Target, a putative bacterial pre-16S rRNA nuclease: MYRLKEERTLAIDFGSKRIGIAITDPLNMFAYPLTTLSNDSTFIEKFKKILTEYSVVRIIVGMPYKESGEESVTGKVVLEFVENLKKQVTLEIILADERYSSEIAKQRIIESVPSKKKRRDKSLLDKNAAAVILEDYLRSNCS

Starting binder, an 85-residue minibinder: QRSPEYRELFRLLREFKREGKVSPEMKERFFKYNPNLSPEMRALYEKMFAKLSRLGPAELEEIIEALAEAMMARFGITEEEFRRQ

The site on the target centers on a loop running from Asp25 to Phe30, followed by a short strand, Ala31 to Pro33. Much of this surface is apolar: Pro26, Leu27, Met29 and Phe30 offer greasy or aromatic side chains. Around it lies a more polar rim with target residues Arg108, Ser112, Glu135 and Arg139, and near the end of the chain sit Cys142 and Ser143.

The starting binder covers this site with two helices. From helix 3, Leu44, Lys47, Met48, Lys51 and Leu52 meet target residues Leu27, Met29 and Phe30, and the Lys51 side chain also hydrogen-bonds to the backbone of target Leu27. From helix 4, Ile63, Ala66, Leu67, Ala70, Met71 and Ala73 line up along the stretch from Asp25 to Pro33. Binder Arg74 forms a salt bridge with target Glu135, although target Arg108, of like charge, is also close.

Everything below, structures and outcomes alike, is computed by a prediction model; no experiment has tested it. Each step is compared with the incumbent, the best design so far, and a mutation is carried forward only if it replaces that incumbent.

## Step 1: Leu67 to Trp

Predicted binding is essentially unchanged, so the incumbent keeps Leu67. This helix 4 residue touches target Asp25 and Phe30, and Trp67 touches the same two. Elsewhere, the binder's Leu44 and Met48 lose their contacts with target Phe30. A plausible reading is that the larger aromatic ring suits this apolar patch about as well as leucine does, with no net gain.

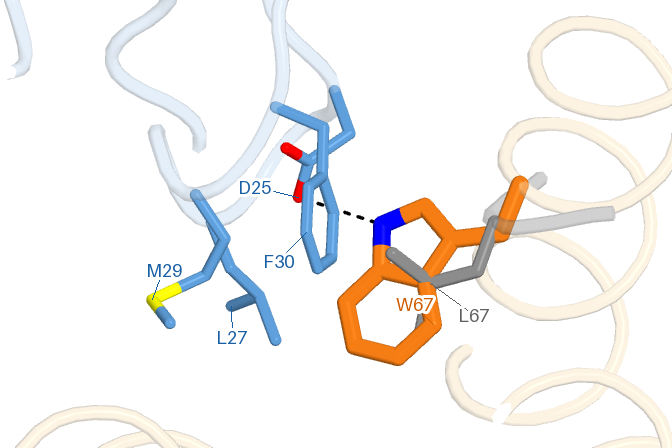
Leu67 to Trp, with the old side chain in gray, the new one in orange and target residues Asp25, Leu27, Met29 and Phe30 in blue. Dashes in these pictures mark polar contacts in a single prediction; the description keeps to bonds found in a majority of the models.

## Step 2: Glu59 to Asp

The calculation sees no real difference here, and Glu59 stays. In helix 4 of the incumbent, Glu59 only grazes target Tyr2. Asp59 has a shorter side chain with the same charge, and that side chain hydrogen-bonds to the backbone of target Leu4. One added polar contact at the edge of the site probably counts for little.

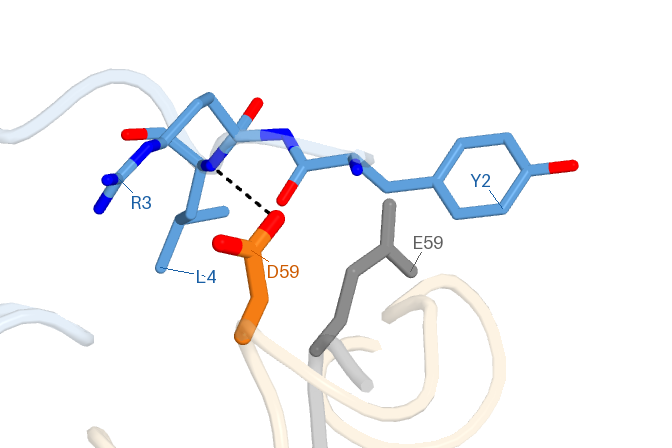
Glu59 to Asp, shown with target residues Tyr2, Arg3 and Leu4.

## Step 3: Leu52 to Glu

This mutation is disfavored by the calculation, and the incumbent stands. Leu52, in helix 3, rests against target Leu27, one apolar side chain on another. For Glu52 the model gives no placement reliable enough to read new contacts from. The likely problem is polarity: glutamate brings a negative charge to a spot where leucine met a greasy partner.

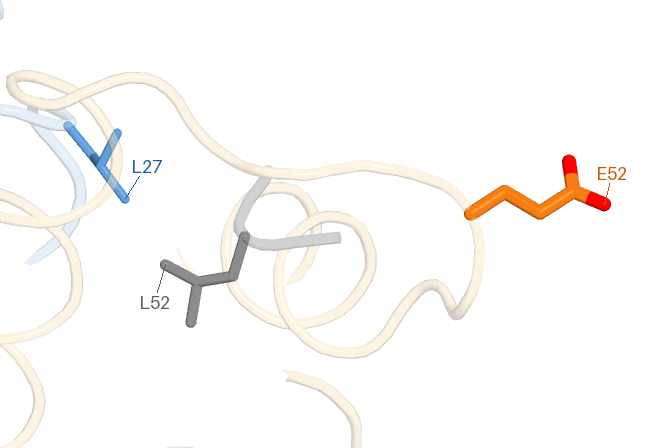
Leu52 to Glu, with the variant laid onto the earlier design's pose beside target Leu27.

## Step 4: Gln1 to Val

Predicted binding is again about the same, and Gln1 remains. The residue sits in the loop at the start of the binder and has no steady contact with the target, either as glutamine or as valine. The predicted pose does shift. The binder's Tyr6 gains target Phe30 and Leu55 gains target Leu27, while Leu44 and Met48 lose Phe30 and Lys51 loses its hydrogen bond to the backbone of Leu27. Binder Glu59 also comes near target Glu6, a like charge. These gains and losses may simply offset each other.

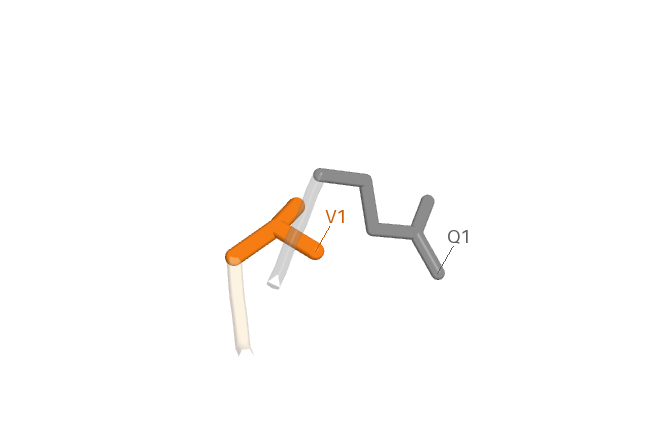
Gln1 to Val, with the old binder laid onto the new pose and no target residue close enough to be drawn.

## Step 5: Lys51 to Trp

Swapping this lysine for tryptophan leaves predicted binding unchanged, and Lys51 is retained. In helix 3, Lys51 lies against target Leu27 and its side chain hydrogen-bonds to that residue's backbone. Trp51 keeps the packing but not the hydrogen bond. As the pose shifts, binder Glu40 forms a salt bridge with target Arg139, and the Arg74 side chain hydrogen-bonds to the backbone of target Ala31; Met48 loses target Phe30. Tryptophan's large apolar surface may make up for the lost polar contact.

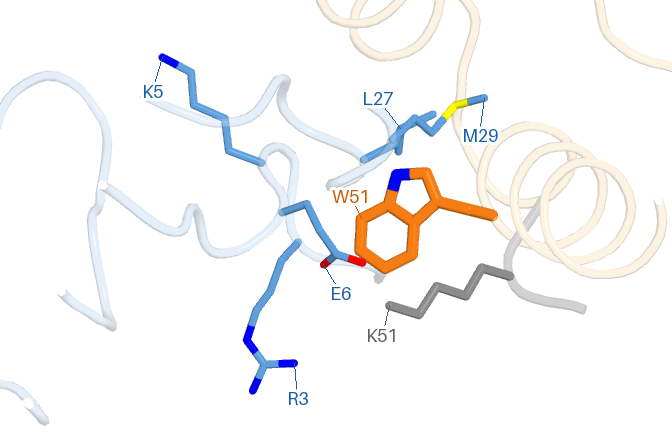
Lys51 to Trp, shown with target residues Arg3, Lys5, Glu6, Leu27 and Met29.

## Step 6: Arg2 to Leu

Predicted binding is improved, and Leu2 is carried forward in a new incumbent. Arg2, in the binder's opening loop, has only marginal contact with target Glu111 and Ser112, and Leu2 has no steady contact at all. Elsewhere the binder's Leu67 gains target Leu27, but Leu44 and Met48 lose Phe30, and Lys51 loses its hydrogen bond to the Leu27 backbone. On paper that is more lost than gained, so the contacts do not explain the improvement.

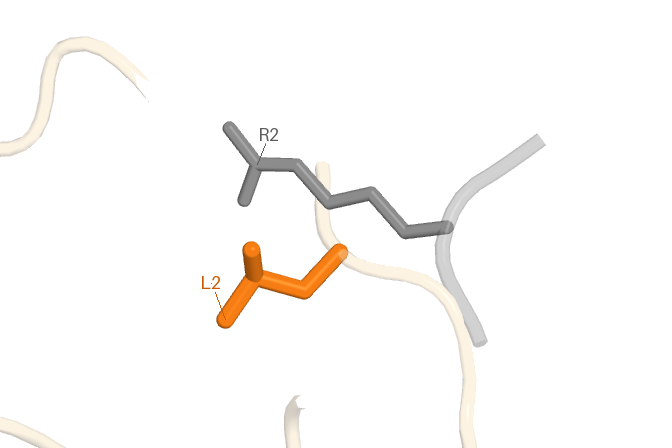
Arg2 to Leu, with the old binder laid onto the new pose and no target residue close enough to be drawn.

## Step 7: Ala66 to Glu

The prediction turns against this one: binding is reduced, and Ala66 stays. In helix 4, Ala66 lies on target Pro26. Glu66 keeps that contact and adds a salt bridge with target Arg8. Binder Lys51 regains its hydrogen bond to the backbone of Leu27 and Arg74 gains Pro33, while Ala73 loses Tyr32. Despite the new salt bridge, a bulkier, charged side chain is probably a poor replacement for small alanine against apolar Pro26.

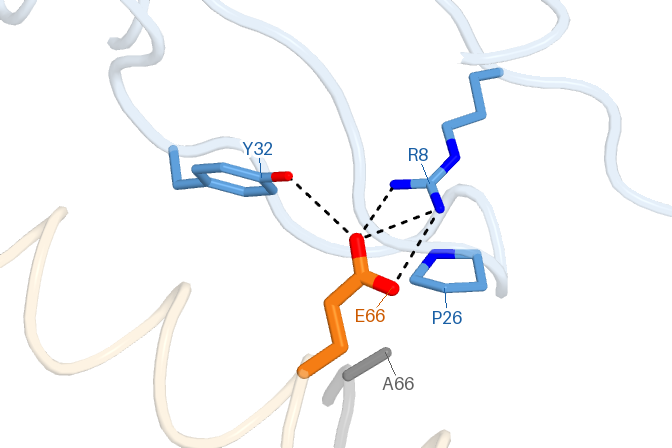
Ala66 to Glu, shown with target residues Arg8, Pro26 and Tyr32.

## Step 8: Ala73 to Lys

This mutation is favored by the calculation, and Lys73 joins Leu2 in the new incumbent. Residue 73, in helix 4, touches target Tyr32 both before and after. Around it, the side chain of binder Glu59 now hydrogen-bonds to the backbone of target Leu4, Leu67 gains Met29, and Phe75 gains Phe30. Lysine is longer than alanine and positively charged, and may offer Tyr32 a fuller partner.

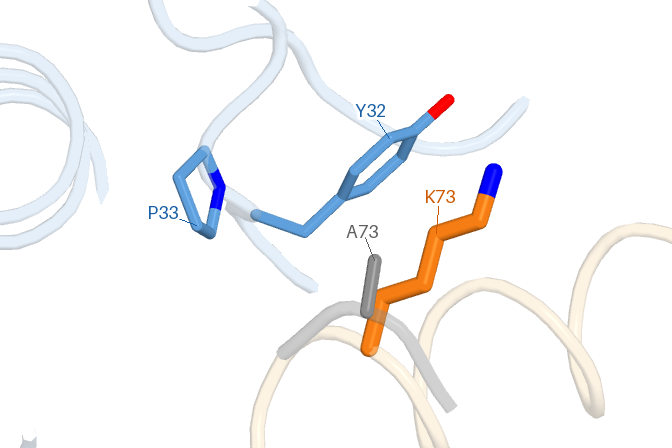
Ala73 to Lys, shown with target residues Tyr32 and Pro33.

## Step 9: Met48 to Leu

Predicted binding is reduced, and the incumbent keeps Met48. In helix 3, Met48 sits against target Met29, and Leu48 does too. The losses are elsewhere: binder Arg54 no longer touches target Tyr2, Leu55 no longer touches Leu4, and Ile63 no longer touches Pro26. Both side chains are apolar, so the difference may lie in shape, with leucine shorter and branched where methionine is long and flexible.

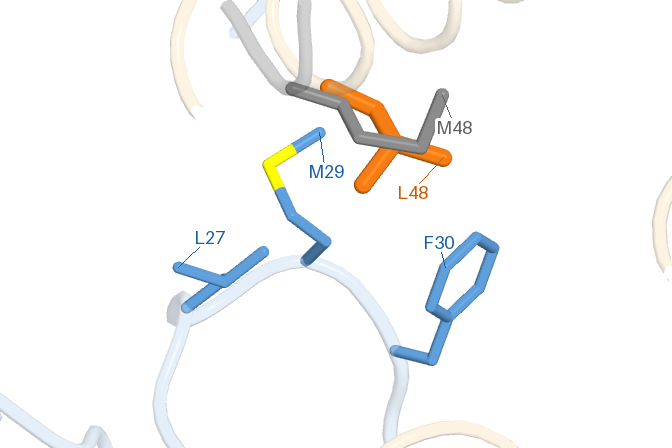
Met48 to Leu, shown with target residues Leu27, Met29 and Phe30.

## Step 10: Leu9 to Lys

Here the predicted loss is large, and Leu9 is kept. Leu9, in helix 1, packs against target Phe30. Lys9 still touches that ring but brings its positive charge close to target Arg139. Binder Glu5 gains a salt bridge with Arg139, and Tyr6 gains a hydrogen bond to Glu135 while losing Phe30; Leu67 loses Met29 and Arg74 loses its packing on Arg108. The likeliest cause is a charge placed where an apolar side chain sat, with a like charge nearby.

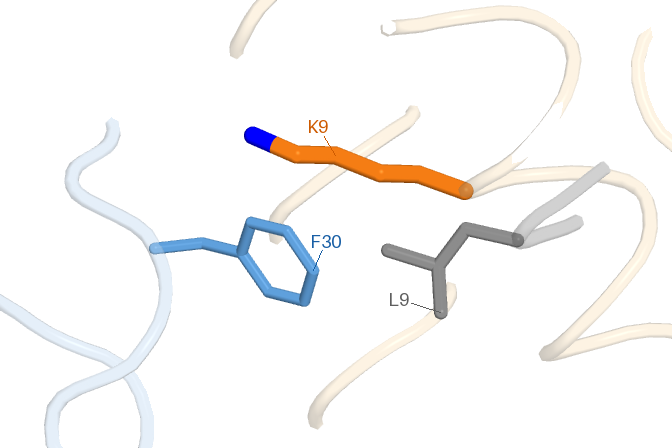
Leu9 to Lys, with the old binder laid onto the new pose beside target Phe30.

## Step 11: Arg74 to Met

The calculation disfavors this mutation, so Arg74 remains. In helix 4, Arg74 pairs with target Glu135 in a salt bridge and packs on Arg108 despite the like charge. Met74 instead touches target Phe30, and its backbone hydrogen-bonds to Ser112. Binder Tyr6 picks up contacts with Arg108, including a hydrogen bond; Lys51 loses Leu4, and Phe75 trades Phe30 for Ser112. Methionine carries no charge, so losing the salt bridge is a reasonable explanation.

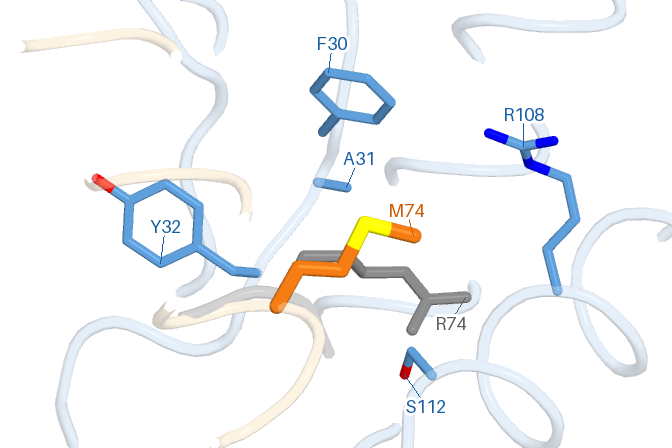
Arg74 to Met, with the old binder laid onto the new pose, shown with target residues Phe30, Ala31, Tyr32, Arg108 and Ser112.

## Step 12: Lys73 to Met

Predicted binding is reduced, and Lys73 holds its place. Met73 still lies against target Tyr32, as Lys73 does, while binder Phe75 loses target Phe30. Methionine is also a long side chain, so length alone does not seem to be what favors lysine here; its positive charge may matter as well.

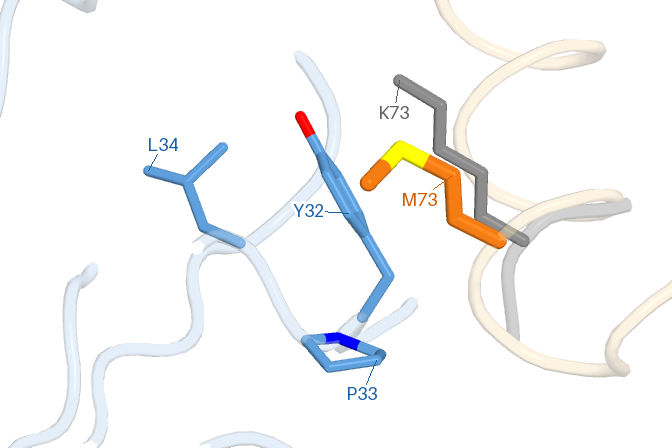
Lys73 to Met, shown with target residues Tyr32, Pro33 and Leu34.

## Step 13: Met71 to Ala

Predicted binding is improved, and Ala71 is carried forward alongside Leu2 and Lys73. In helix 4, Met71 packs on target Phe30, and the much smaller Ala71 still touches it. Binder Phe10 and Ala70 now reach Phe30 too, while Leu9 lets go of it. The smaller side chain probably leaves room for these neighbors around the aromatic ring.

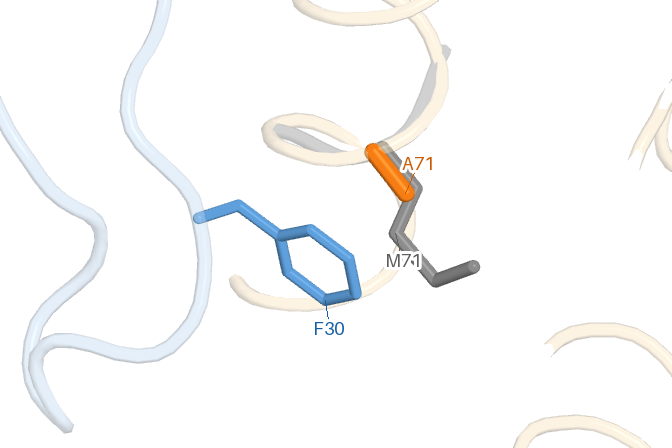
Met71 to Ala, shown with target Phe30.

## Step 14: Ala71 to Val

A far worse prediction follows, and Ala71 stays. Val71 keeps the contact with target Phe30, but the binder's Tyr6 and Phe10 both lose that ring and Tyr45 loses Met29. Lys51 regains its side-chain hydrogen bond to the backbone of Leu27. Valine is only modestly larger than alanine, yet its extra bulk may be enough to crowd the neighbors around Phe30.

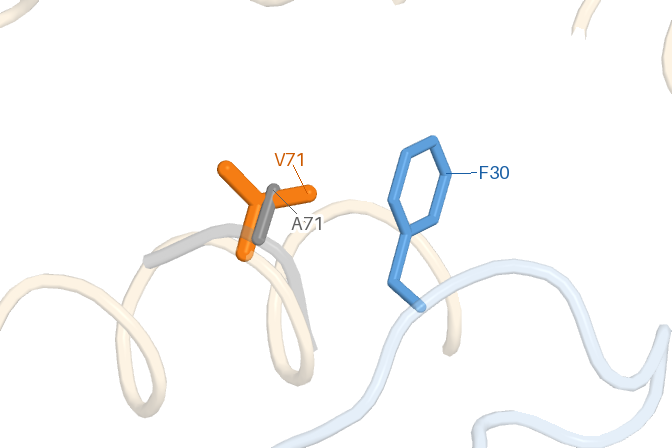
Ala71 to Val, shown with target Phe30.

## Step 15: Arg54 to Gly

This mutation is strongly disfavored by the calculation, and Arg54 is kept. The residue lies in helix 3 and has no steady contact with the target before or after. Binder Leu9 gains target Phe30 and Glu62 gains a salt bridge with Arg3, while Ile63 loses Pro26. These contacts do not account for so large a drop. Glycine generally destabilizes helices, so the cause may lie within the binder itself.

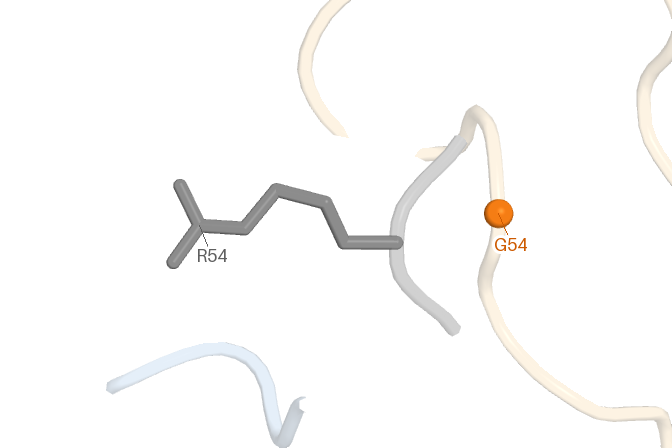
Arg54 to Gly, with no target residue close enough to be drawn.

## Step 16: Met48 to Leu

The mutation from step 9, now made alongside Ala71, gives far weaker predicted binding, and Met48 remains. Leu48 holds on to target Met29 and adds Leu27. Binder Glu5 gains a salt bridge with Arg139, and Leu9 and Tyr45 gain Phe30; in exchange, Phe10 loses Phe30, Lys51 loses Leu27 and Ile63 loses Pro26. As before, leucine's different shape may disturb how the neighboring residues settle, even though its own contacts look sound.

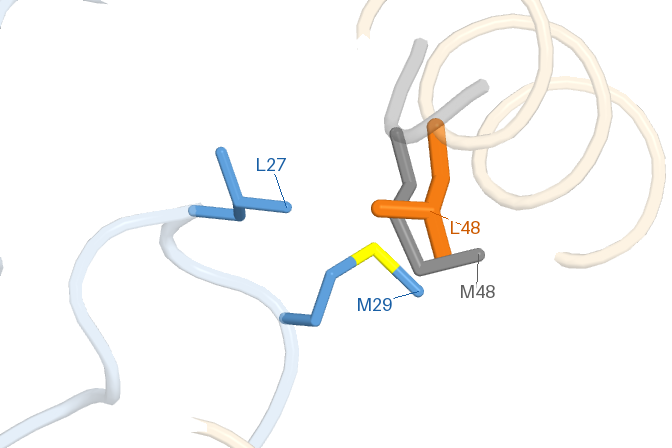
Met48 to Leu in the design carrying Ala71, shown with target residues Leu27 and Met29.

## Step 17: Ala70 to Met

Predicted binding falls sharply, and the incumbent retains Ala70. In helix 4, Ala70 touches target Asp25, Phe30 and Tyr32, and Met70 touches all three as well. Binder Tyr6 and Phe10 lose Phe30, and Tyr45 loses Met29, though Lys51 regains its hydrogen bond to the backbone of Leu27. Methionine is much larger than alanine, and its bulk probably pushes neighbors away from Phe30.

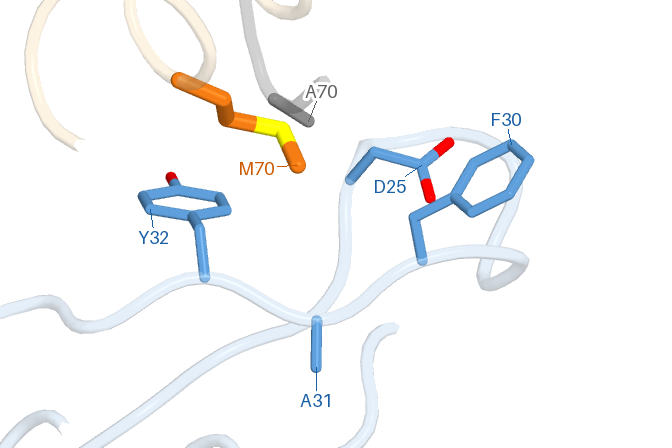
Ala70 to Met, shown with target residues Asp25, Phe30, Ala31 and Tyr32.

## Step 18: Leu55 to Trp

Predicted binding is reduced, and Leu55 stays. This loop residue has no steady contact with the target in the incumbent, whereas Trp55 packs against target Leu4 and Leu27. The pose shifts with it. Binder Glu5 gains a salt bridge with Arg139, Leu9 gains Phe30 and Met41 gains Cys142, but Phe10 loses Phe30, and Lys51 and Leu52 both lose Leu27. The large new ring may win its contacts at the expense of those around it.

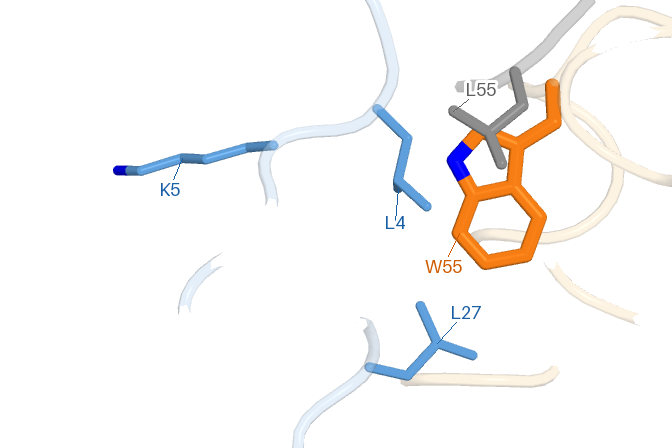
Leu55 to Trp, shown with target residues Leu4, Lys5 and Leu27.

## What this target wants from a binder

The overall best design carries Arg2 to Leu, Ala73 to Lys and Met71 to Ala, and its predicted binding is far better than that of the starting binder.

Final binder: QLSPEYRELFRLLREFKREGKVSPEMKERFFKYNPNLSPEMRALYEKMFAKLSRLGPAELEEIIEALAEAAMKRFGITEEEFRRQ

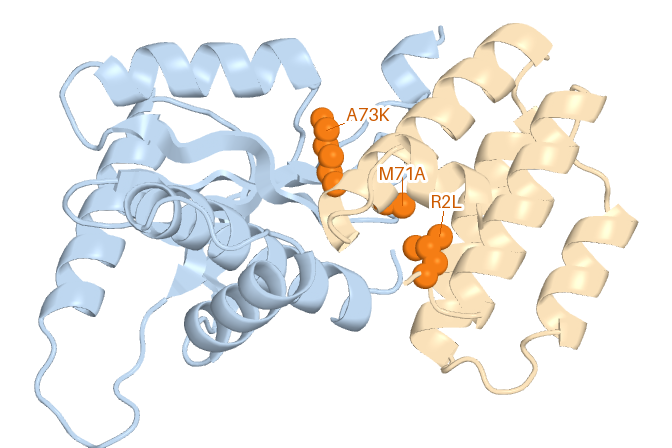
The whole final complex, with the target in pale blue, the binder in pale orange and the side chains that differ from the start as orange spheres.

The predictions favor an apolar face on the binder, set against target Pro26, Leu27, Met29 and Phe30. Helix 3 supplies Leu44, Tyr45, Met48, Lys51 and Leu52, and helix 4 supplies Ile63 and Leu67. At position 52, glutamate is disfavored. Position 48 prefers methionine to leucine in both backgrounds tried, so being apolar is not enough there. Positions 51 and 67 are more forgiving, since tryptophan does about as well at each.

Target Phe30 appears to want small residues from helix 4, with aromatic ones close by. Alanine is favored at 71 over both methionine and valine, and at 70 over methionine, while binder Tyr6 and Phe10 share the ring. Alanine also beats glutamate at 66, beside Pro26. Bulk at these positions is best avoided, even when the direct contacts survive, and so is a lysine at position 9.

Charge is favored toward the rim. Arg74 pairs with target Glu135 and does better than methionine, and Lys73 beside Tyr32 does better than alanine or methionine. A new salt bridge is no guarantee, however: the one formed by Glu66 comes with weaker predicted binding.

Some lessons lie beyond the contacts. Leu2 helps and Gly54 hurts for reasons the interface does not show, and Trp55 gains contacts of its own yet is disfavored. The predictions reward side chains that let the whole interface settle together, not those that merely add a contact.